Researcher: The target is the bacterial endonuclease MutS2: MPPADDNAPVAIPITGELDLHTFRPSEIPSLLDEYFAACRRRGRYRVRVIHGKGTGTLRATVQAHLRRAPEIAGWATGDETSGGWGATIVTLKPDDSC

The starting minibinder is: SRIRREFTEYANKMLANESGSKQQIKNAFDYMSKVASRELSEKSREELVPLIERYRSQPFGLEMMYITVQVLFQKILEALAD

Folding the sequences together gives this model.
Amino acid sequence: MPPADDNAPVAIPITGELDLHTFRPSEIPSLLDEYFAACRRRGRYRVRVIHGKGTGTLRATVQAHLRRAPEIAGWATGDETSGGWGATIVTLKPDDSC
Amino acid sequence: SRIRREFTEYANKMLANESGSKQQIKNAFDYMSKVASRELSEKSREELVPLIERYRSQPFGLEMMYITVQVLFQKILEALAD
């Protein structure tokens, strides 16, 4: 597939799925903050954060951040069809900043 | 300072739109690498230069590149305040 003109701007898609399995735990809070902000600006309030099952370190890091982050309405571990323990389903508060 | 102000203006301009080009993303990584290599303290440089290069080298699509660029701009701005 030929690429678009490298100088032409294109809309940056925000899909509602964030795959973090290649990132270090120390990188997670910043990535989540920026991703959630981008999602809220686009009116996307249900996102799936993929952290993997591994040792559970990324999962624990993600969930620790979700407990503290003010933009989070709620979260739950994924079920069998949404990634199970390898994913966390996050509900964001709408961006209603004045 | 002037370097911080110039970098902040560049970062805000590039991130104000929810659009971007592949060339603009490449230019952003080049500028971040230059600023981090030349303007940051040794401690911040040792932390951030490898991070910039690791994210640049990933086979990310535009969505993830956009997110990582935003993260890196913030980290460099914080480091410049040191």

Modeller: All structures and outcomes here come from comparing computed models of the complex, not from measurements.

Researcher: What does the binder mutation E18R do?

Modeller: It is predicted to be harmful. This loop glutamate forms a salt bridge with target R41, touches R42 and pairs backbones with I12. Arginine loses these contacts and puts a positive charge beside R41, which probably repels it. The backbone hydrogen bond from binder G20 to target V10 also goes.

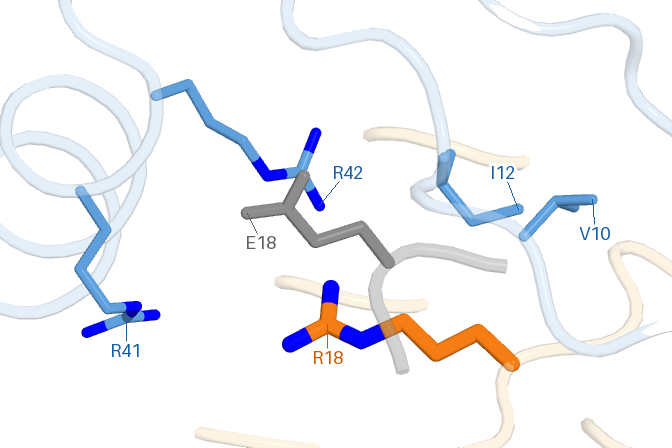
E18R near target V10, I12, R41 and R42, with the old binder overlaid on the new pose, the old side chain gray, the new one orange and target residues blue. Dashes in these pictures mark polar contacts in a single prediction; some don't hold up in repeat predictions, and the text doesn't count them.

Researcher: And R54E, in helix 3?

Modeller: That is predicted to be strongly deleterious. Binder R54 forms a salt bridge with target E27, despite lying near target R24. With glutamate, the binder cannot be placed reliably, plausibly because attraction to E27 becomes repulsion.

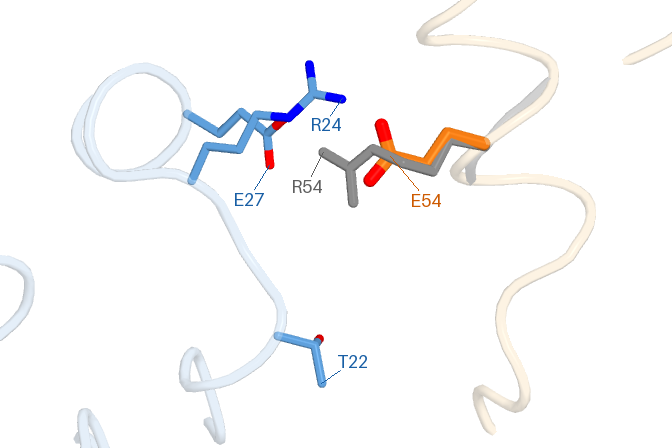
R54E overlaid on the earlier pose, beside target T22, R24 and E27.

Researcher: What about V71I, in helix 4?

Modeller: The trial is predicted to be harmful. Both side chains rest against target S30, L31 and E34, while binder Y66 loses its hydrogen bond to target R41. The extra carbon may fit poorly, though the local contacts do not show why.

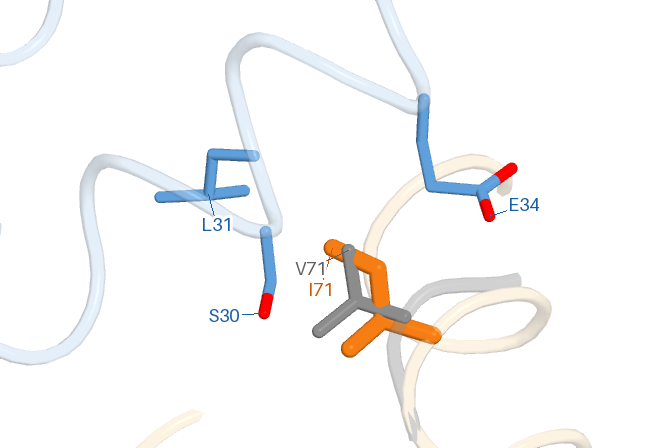
V71I beside target S30, L31 and E34.

Researcher: How does R54Y fare?

Modeller: It is predicted to be very harmful, leaving the binding arrangement uncertain. Tyrosine is uncharged and cannot replace the salt bridge to target E27, so merely avoiding a negative charge seems insufficient.

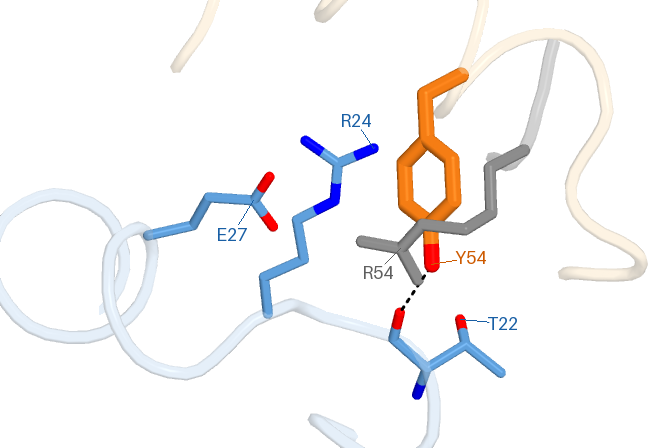
R54Y near target T22, R24 and E27.

Researcher: And E18W?

Modeller: Tryptophan here is predicted to be strongly deleterious. It lies against target I12 but gives up glutamate's backbone bond there and its links to target R41 and R42. The binder's bond to target V10 disappears again. Hydrophobic contact apparently cannot replace this polar network.

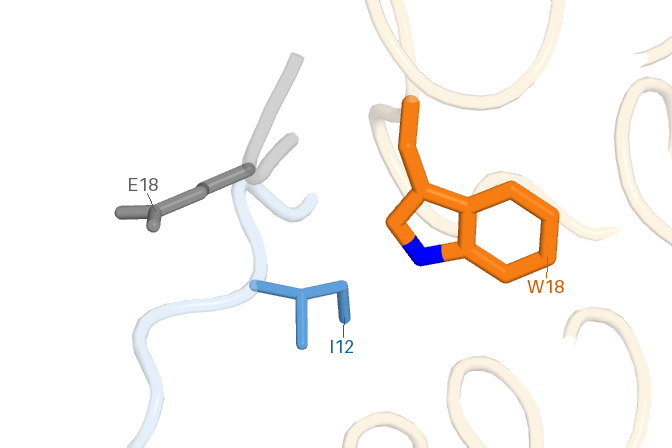
E18W beside target I12, with the old binder overlaid on the new pose.

Researcher: What happens with V71H?

Modeller: This is predicted to be very harmful. Histidine hydrogen-bonds to target S30 and still touches L31, but both it and binder I67 lose contact with target E34. Together with the isoleucine result, this suggests a site sized for valine.

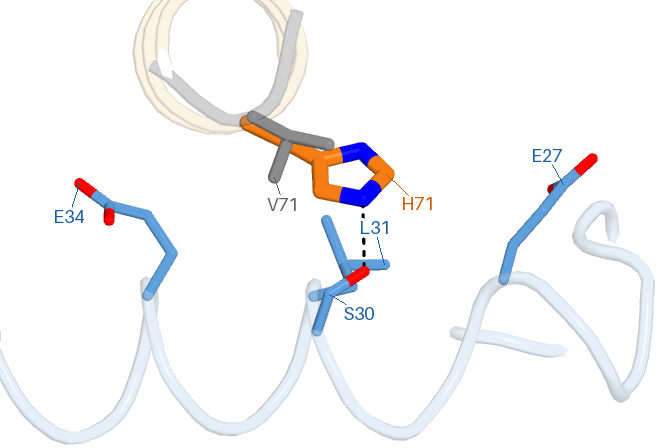
V71H among target E27, S30, L31 and E34.

Researcher: What of M64F, in helix 4?

Modeller: It is predicted to be severely deleterious. Methionine nestles against target L18 and F23, whereas phenylalanine yields no dependable arrangement of the complex. A rigid ring may be too bulky there.

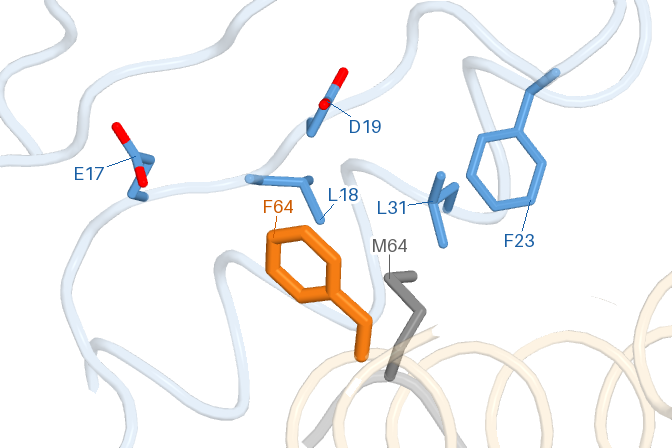
M64F near target L18, F23 and L31.

Researcher: And the loop mutation G20H?

Modeller: That is predicted to be helpful, and it enters the working design. Histidine keeps the backbone bond to target V10 and adds side-chain contact with I12, which glycine cannot offer. Binder S21 also reaches target A8. The added packing probably outweighs the loss of binder Y66's bond to target R41.

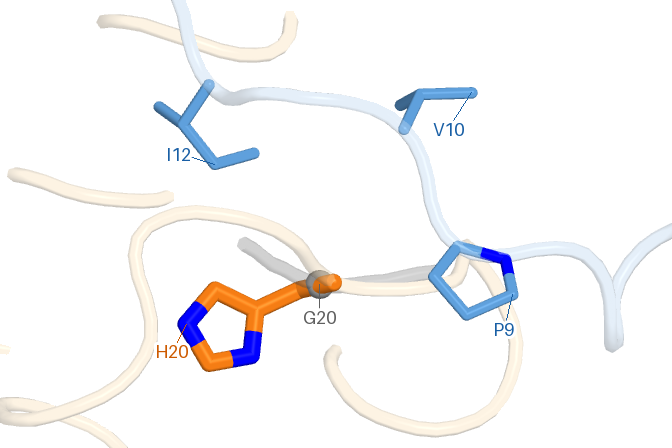
G20H beside target P9, V10 and I12.

Researcher: What does K22H do, in helix 2?

Modeller: It is predicted to be neutral, so lysine stays. Either residue touches target D6 and bonds to it backbone to backbone, which may explain the tolerance. Binder E18 loses a salt bridge to target R42 at no evident cost.

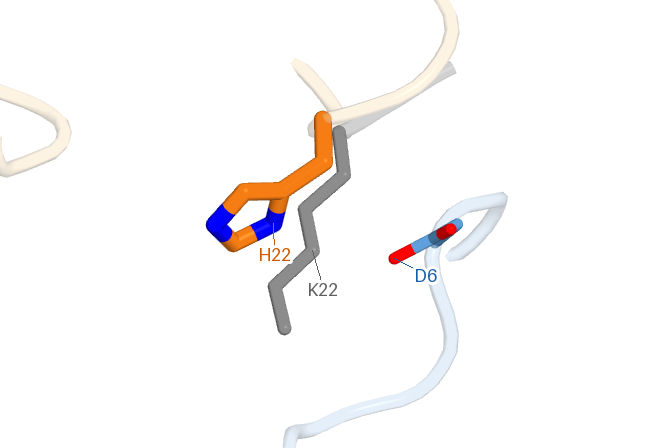
K22H beside target D6.

Researcher: How about R54L?

Modeller: Leucine is predicted to be very harmful. In the working design, arginine lies against target R24 and pairs with E27; with leucine, the binder's placement becomes unreliable. Acidic, aromatic and aliphatic replacements all do this, pointing to a need for the long, positive side chain.

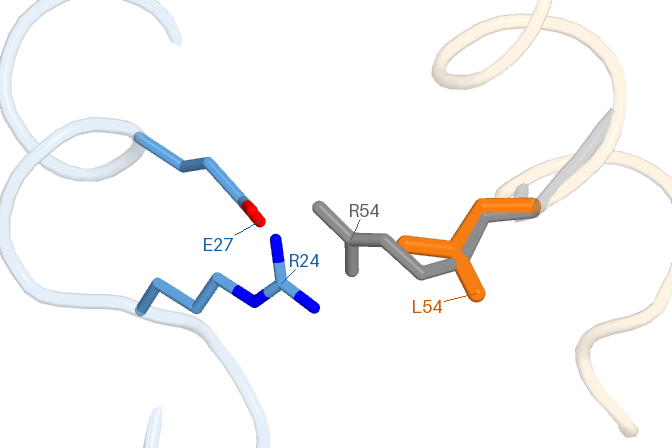
R54L overlaid on the earlier pose, near target R24 and E27.

Researcher: And E63S, in helix 4?

Modeller: This trial is predicted to be strongly deleterious. Glutamate fits against target P13, I14, T15 and Y35, hydrogen-bonding to Y35 and to both the backbone and side chain of T15. Serine retains only the P13 contact and is presumably too short to reach the rest.

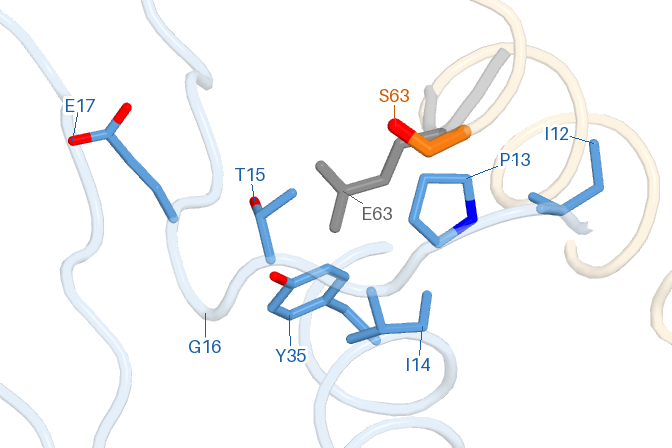
E63S near target P13, I14, T15 and Y35.

Researcher: What about Q74R, further along that helix?

Modeller: It is predicted to be beneficial and joins G20H in the working design. Glutamine only grazes target E34, while the longer, positive arginine rests against it and forms a salt bridge, the likely source of the gain. Elsewhere, binder E18 pairs with target R41, and binder L51 and L62 meet target E27 and P13, respectively.

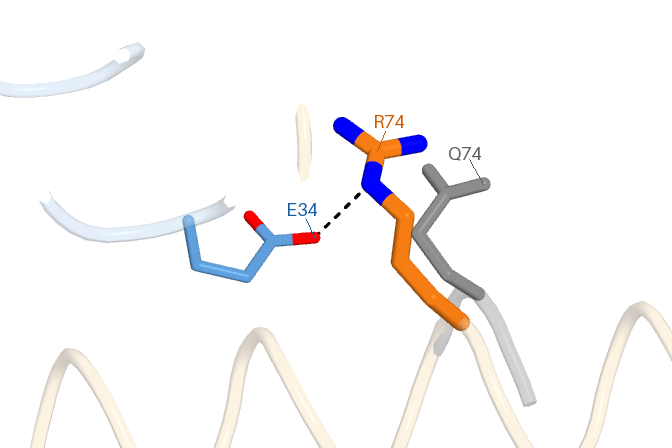
Q74R beside target E34.

Researcher: How does Y66A fare?

Modeller: The mutation is predicted to be harmful. In the current working design, this helix 4 tyrosine covers target I12 and I14 and again hydrogen-bonds to R41. Alanine reaches only I12. Since the hydrogen bond comes and goes between variants, the ring's packing may be the greater loss.

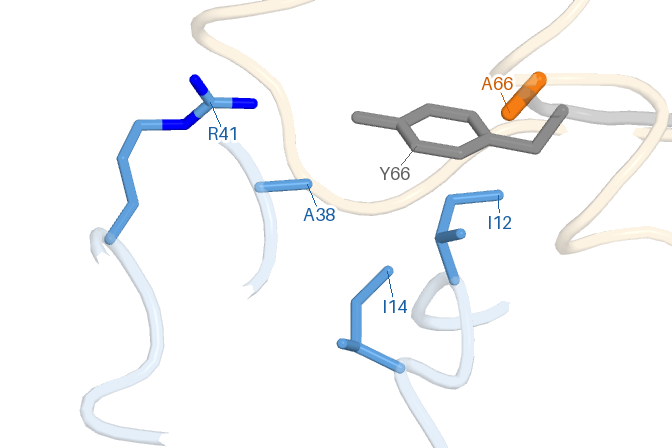
Y66A near target I12, I14, A38 and R41.

Researcher: And I25L, in helix 2?

Modeller: Leucine is predicted to be helpful and is carried forward. Isoleucine has no consistent contact with the target, and leucine just brushes target I12, while binder L62 loses contact with target P13. These contacts do not explain the gain.

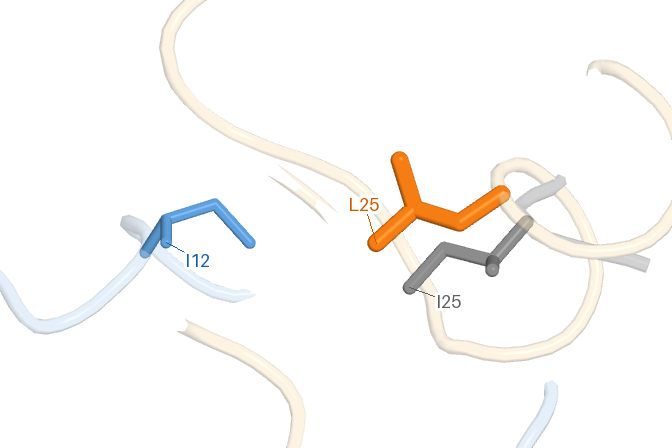
I25L near target I12.

Researcher: What does S19L do, in the loop?

Modeller: It is predicted to be harmless but brings no gain, so serine stays. Serine skims target V10, A11 and I12, whereas leucine sits against P9, V10 and A11. However, binder E18 loses its backbone bond to target I12 and its packing against R42, and binder S21 leaves target P9. Gains and losses may cancel.

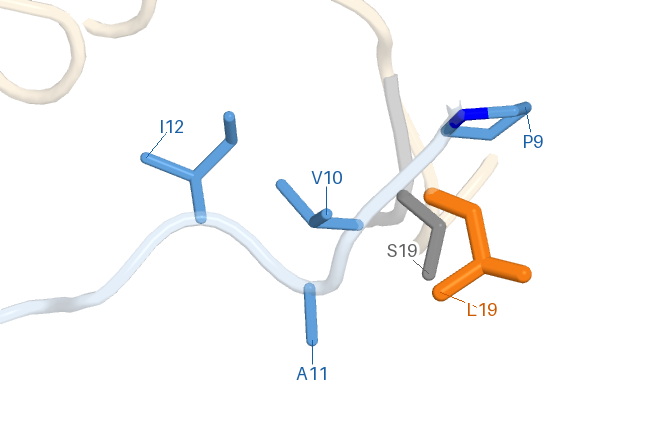
S19L beside target P9, V10, A11 and I12.

Researcher: And R38K, in helix 2?

Modeller: That swap is predicted to be neutral and is not kept. Neither residue engages the target consistently, and the charge is conserved, which probably explains why little changes.

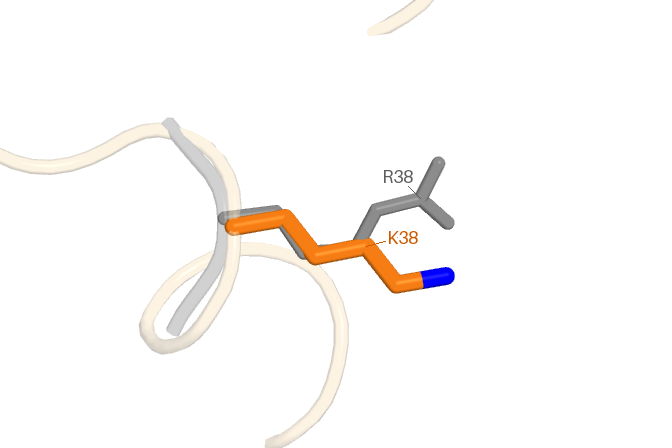
R38K, with no target residue close enough to show.

Researcher: What about M64I?

Modeller: Isoleucine is predicted to be neutral, and methionine stays. Contact with target F23 survives, while that with L18 is lost. Given the phenylalanine result, the site seems to accept aliphatic side chains more readily than a ring.

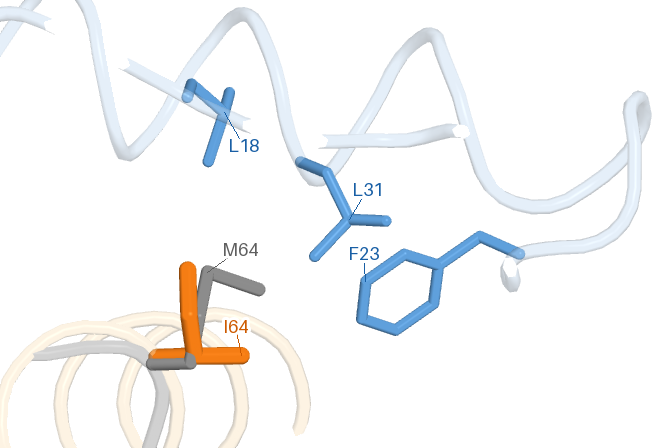
M64I near target L18, F23 and L31.

Researcher: Which design ranks highest overall?

Modeller: G20H/I25L/Q74R, a combination predicted to be strongly beneficial relative to the start: SRIRREFTEYANKMLANESHSKQQLKNAFDYMSKVASRELSEKSREELVPLIERYRSQPFGLEMMYITVQVLFRKILEALAD

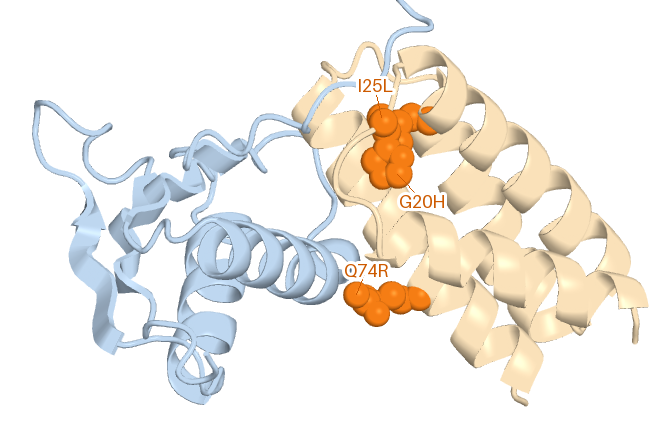
The final complex, with the target pale blue, the binder pale orange and the G20H/I25L/Q74R side chains as orange spheres.

Researcher: What does this target want from a binder?

Modeller: The predictions favor a helix 4 that combines close packing with well-placed polar groups. That means binder E63 bonding to target T15 and Y35, an aromatic Y66 over target I12 and I14, and methionine or isoleucine at 64 against target F23. Compact V71 suits the surface around target L31, and positive R74 complements target E34.

Beyond that helix, they favor binder R54 opposite target E27, acidic E18 opposite target R41 and R42, and a loop that pairs backbones with the target while H20 covers target I12. Leucine at 25 is preferred for unclear reasons, and binder positions 19, 22 and 38 tolerate the mutations tried. The predictions argue against removing or reversing the charges at 18 and 54, shortening 63 or 66, placing a ring at 64, or enlarging 71.